User: What chemical problem does this site on the Devosia phosphohydrolase pose for a 65-residue minibinder?

The target sequence: MTMSRFWLTTSSGRAFDFANPKPEMVSLDDIVHHLSRENRWYGNIETASFTVAQHTLIAASACRLVSSRPYALLHDAPEYVTRDLATPWKLWLMDQGADVVGLECRILHEAIYPAFNLPLPSQAILDDVDQADQVALATEYRDIVKGKHPDWRPEAVPLPARIKFMAQPKVEEAFRKALEGALRPFGALAA

The starting binder: MSEIDKVIEKYEKADETERHKIRLEYFFGNGKYKNFDPEIINAILEPPTPEEFREWLRENALSEN

Expert: The site mixes nonpolar helix faces and a proline-containing loop with lysines and arginines. A binder has to cover greasy surface while accommodating positive charge and exposed backbone groups. All structures and binding effects here are computed; no binder has been made or tested.

User: What does I40A+A43S do in the binder's third helix?

Expert: Predicted affinity decreases, so the starting binder remains the parent sequence. I40 rests against target K177 and A178, whereas the shorter alanine has no steady contact. Position 43 stays marginal, and binder Y33 loses its hydrogen bond to the target's S61 backbone. Lost nonpolar packing is a plausible cause.

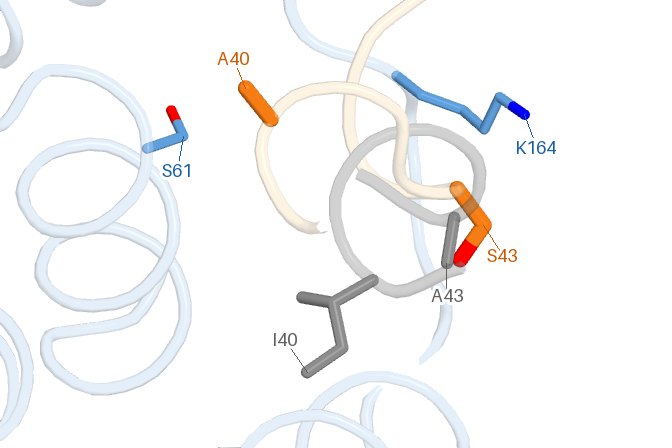
I40A+A43S near target S61 and K164, with the old binder laid onto the new pose; old side chains are gray, new ones orange and target residues blue. Each close-up shows one of several predicted models, with close polar atoms joined by dashes; the discussion ignores those that don't recur across predictions.

User: And I44Q+L45N, where that helix runs into a loop?

Expert: Predicted affinity decreases sharply, and the binder cannot be placed reliably. In the parent sequence, I44 meets target L57, I58 and M166, while L45 covers target L159, A161 and I163. Polar amides probably suit these greasy surfaces poorly.

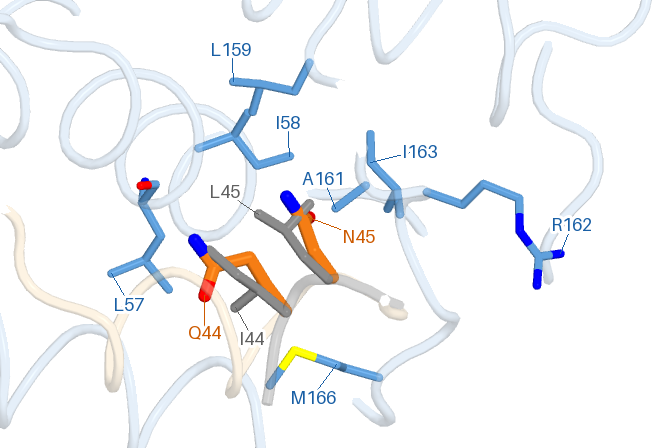
I44Q+L45N with target L57, I58, L159, A161, I163 and M166.

User: How about F36L+N42H, in the loop before helix 3 and in the helix itself?

Expert: This variant is expected to reduce affinity. Leucine keeps phenylalanine's contacts with target A60, S61 and R69, and histidine preserves the backbone hydrogen bond to target K164. The contacts offer no clear explanation.

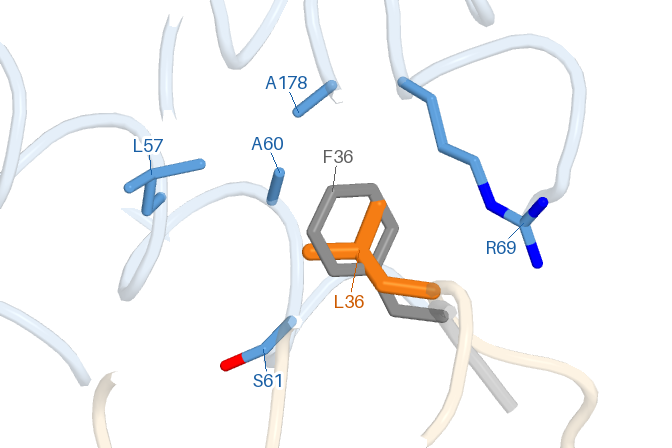
F36L with target A60, S61 and R69.

User: What about Y33F+E39W, in the same loop and helix?

Expert: Predicted affinity is much lower. Without its hydroxyl, residue 33 gives up the hydrogen bond to the target's S61 backbone and leans on target R64. Tryptophan covers target A174, K177 and A178, but the salt bridges from binder E39 and D37 to K177 both vanish. Added bulk apparently cannot replace these polar interactions.

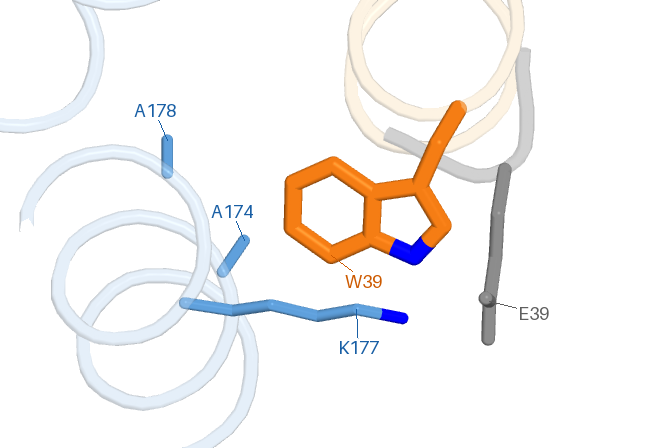
E39W with target A174, K177 and A178.

User: What happens with D37G+A43L?

Expert: Predicted affinity decreases. Glycine removes the loop's salt bridge to target K177, and binder E39 loses its own as well. Leucine only grazes target K164, M166 and A174, probably too little to compensate.

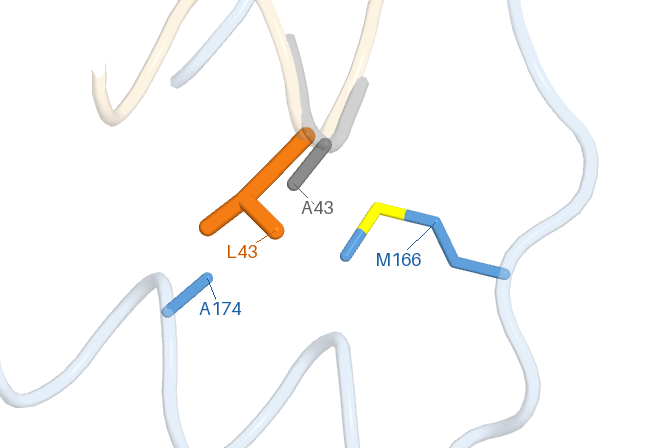
A43L with target M166 and A174.

User: And N35H+N60A, in that loop and helix 4?

Expert: Predicted affinity is far lower, with no dependable binding arrangement. In the parent sequence, binder N35 forms a backbone hydrogen bond to target R69, and binder N60 touches target V157. These modest contacts do not explain so large a change.

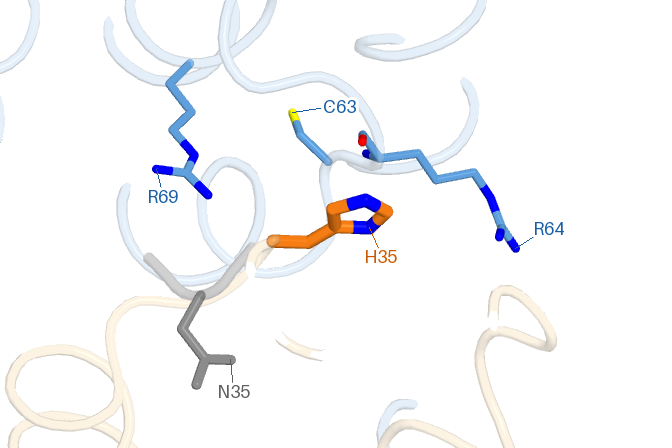
N35H near target C63, R64 and R69, with the variant laid onto the earlier design's pose.

User: What about L24Y+K32Q+K34L, in helix 2 and the following loop?

Expert: Predicted affinity increases, and this becomes the parent sequence. Tyrosine reaches target L159, where leucine had no steady partner. L34 extends lysine's contact with target V66 to C63 and R64, while position 32 stays unengaged. Wider packing and less positive charge near the target's arginines may both help.

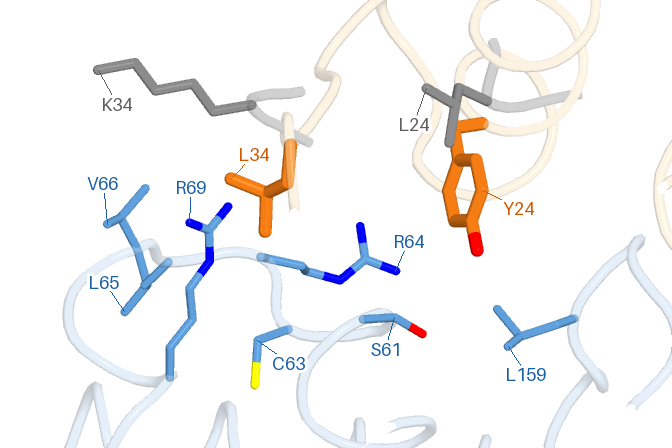
L24Y and K34L with target C63, R64, V66 and L159.

User: What does E16K+I44L do in helices 2 and 3?

Expert: It is expected to enhance affinity, so both swaps join the parent sequence. Leucine keeps isoleucine's contacts with target L57, I58 and M166 and the backbone hydrogen bond to target K164. Position 16, previously unengaged, now puts positive charge near K164, normally a drawback. Leucine's shape may fit better, but neither swap is isolated.

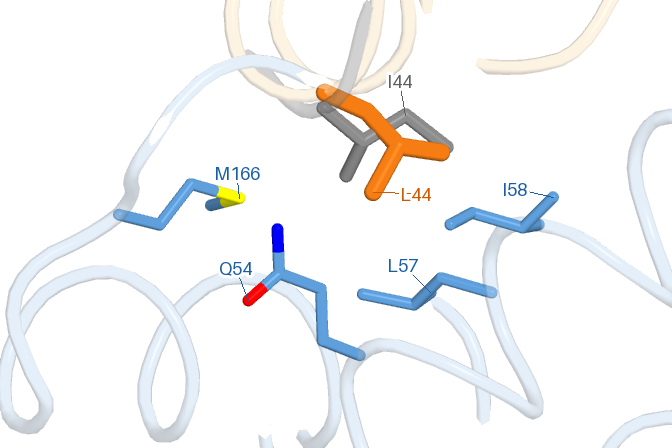
I44L with target Q54, L57, I58 and M166.

User: And F36Y+L44M+L45A?

Expert: Predicted affinity decreases steeply. Tyrosine leaves target A60 and S61 and only brushes R69. Methionine keeps target L57 and I58 but misses M166, while alanine scarcely reaches A161 and I163. Several nonpolar contacts loosen together, which probably accounts for the drop.

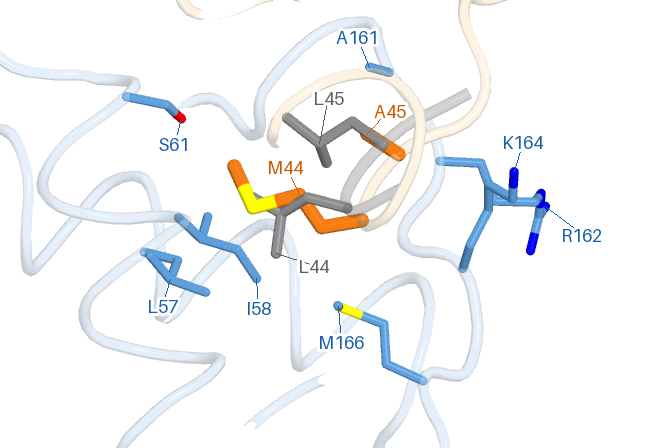
L44M and L45A with target L57, I58, A161 and M166.

User: How does F36L+A43E fare?

Expert: Predicted affinity is essentially unchanged, and the parent sequence stays. L36 again holds phenylalanine's contacts, and glutamate turns marginal position 43 into a salt bridge with target K170. Both swaps may be neutral, or they may offset each other.

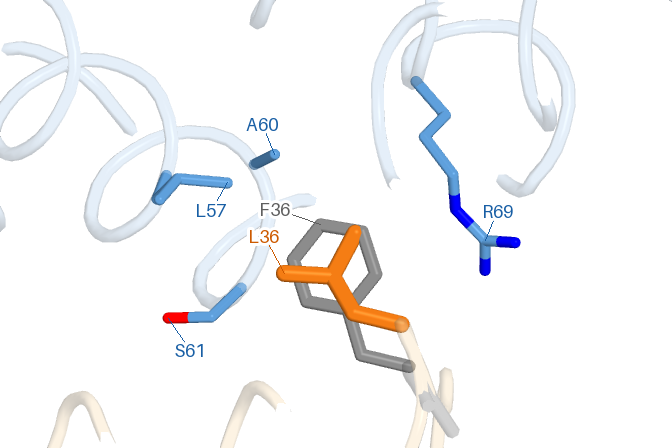
F36L with target L57, A60, S61 and R69.

User: What about F36W+L44A+E52M, which extends into helix 4?

Expert: This combination is expected to reduce affinity. Alanine keeps the backbone bond to target K164 but abandons L57, I58 and M166. Tryptophan loses target S61, and methionine replaces a salt bridge to target R162 with simple packing. Uncovering the nonpolar patch is one likely cost.

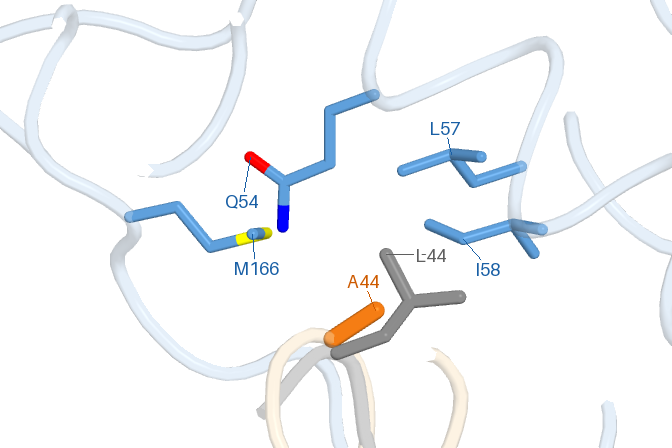
L44A with target Q54, L57, I58 and M166.

User: And F28L+A43E, in helices 2 and 3?

Expert: Predicted affinity is lower. F28 lies against target A62 and R64; leucine keeps R64, adding a backbone hydrogen bond, but loses A62. E43 again pairs with target K170, so the missing aromatic ring is the likelier cause.

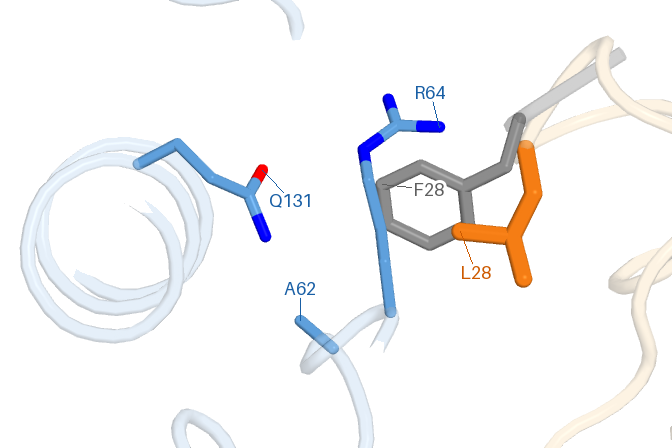
F28L with target A62, R64 and Q131.

User: What does F28E+E52M do?

Expert: Predicted affinity decreases. Glutamate could in principle pair with target R64, yet it merely skims that residue and its surroundings, losing the ring's packing. M52 again gives up the salt bridge to target R162, so either swap could be responsible.

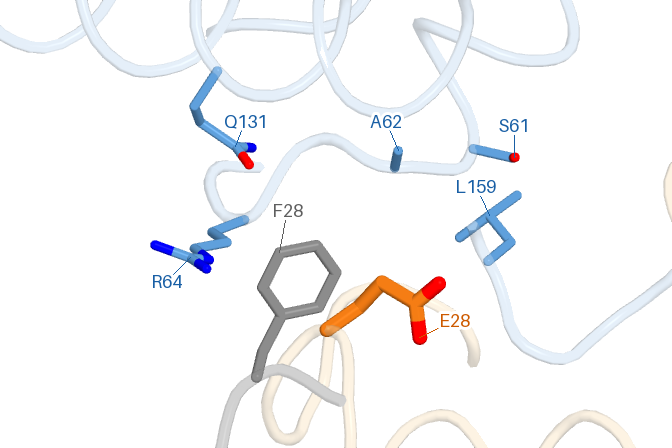
F28E with target S61, A62, R64 and L159.

User: How about R23Y+A43E, in helices 2 and 3?

Expert: Predicted affinity is higher, making this the parent sequence. Tyrosine covers target P160 and A161 as arginine did, and an aromatic ring generally sits well on proline. Binder Y24 now hydrogen-bonds to target S61 and touches L159. E43 only grazes target K170 here, so Y23 may matter more, though it never appears alone.

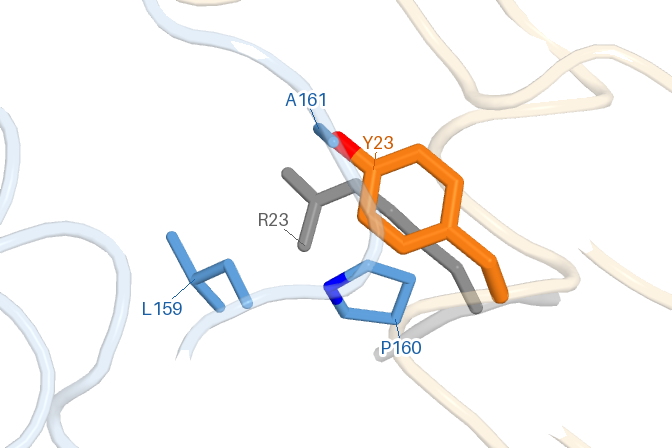
R23Y with target L159, P160 and A161.

User: And E43S+E46P, in helix 3 and the loop after it?

Expert: Predicted affinity is much lower. E46 makes a backbone-to-backbone hydrogen bond with target R162; proline, which lacks an amide hydrogen, loses it while still touching target K164. Serine gives up only a faint contact with target K170, so the broken backbone pairing is the stronger suspect.

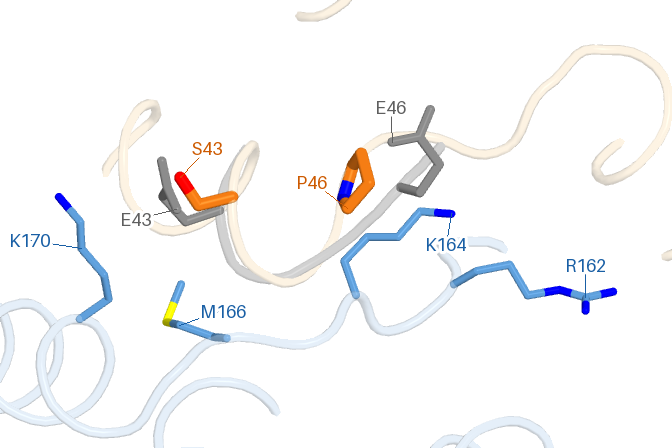
E43S and E46P with target R162, K164, M166 and K170.

User: What happens with Y23R+F28N in helix 2?

Expert: These swaps are expected to reduce affinity. Arginine keeps target P160 and A161, but asparagine retains only R64, losing the ring's contacts with target A62 and C63. Binder Y24 also loses its hydrogen bond to target S61. Removing either ring could contribute.

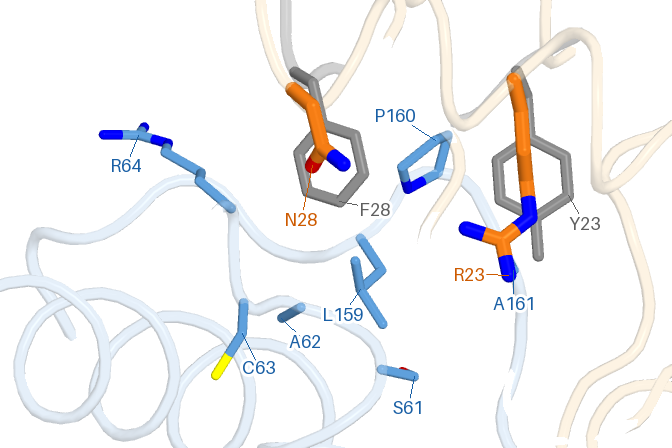
Y23R and F28N with target A62, C63, R64, P160 and A161.

User: Which design comes out best overall?

Expert: The one carrying E16K+R23Y+L24Y+K32Q+K34L+A43E+I44L. Its predicted affinity is far higher than the starting binder's, and its interface is modelled with confidence.

Its sequence: MSEIDKVIEKYEKADKTERHKIYYEYFFGNGQYLNFDPEIINELLEPPTPEEFREWLRENALSEN

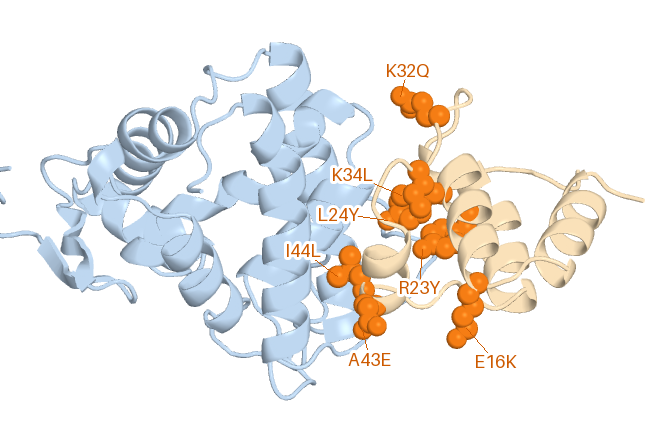
The final complex, with the target pale blue, the binder pale orange and side chains that differ from the start as orange spheres.

User: What does this target want from a binder?

Expert: The predictions favor a nonpolar core with polar support, although the swaps come in groups and individual roles are inferred. Binder positions 44 and 45 favor sizeable aliphatic side chains: leucine against target L57, I58 and M166, and leucine against L159, A161 and I163. Binder I40 covers target A174 and A178, while position 36 takes phenylalanine, or possibly leucine, beside target A60, S61 and R69.

Helix 2 favors aromatics, with Y23 and F27 on target P160, Y24 by target S61 and L159, and F28 across target A62 to R64. Binder D37 and E39 supply negative charge for target K177, and the backbones of residues 42, 44 and 46 hydrogen-bond to target K164 and R162.

The predictions argue against small or polar replacements in the core, losing the ring at 28, removing the acids facing target K177, and proline at 46.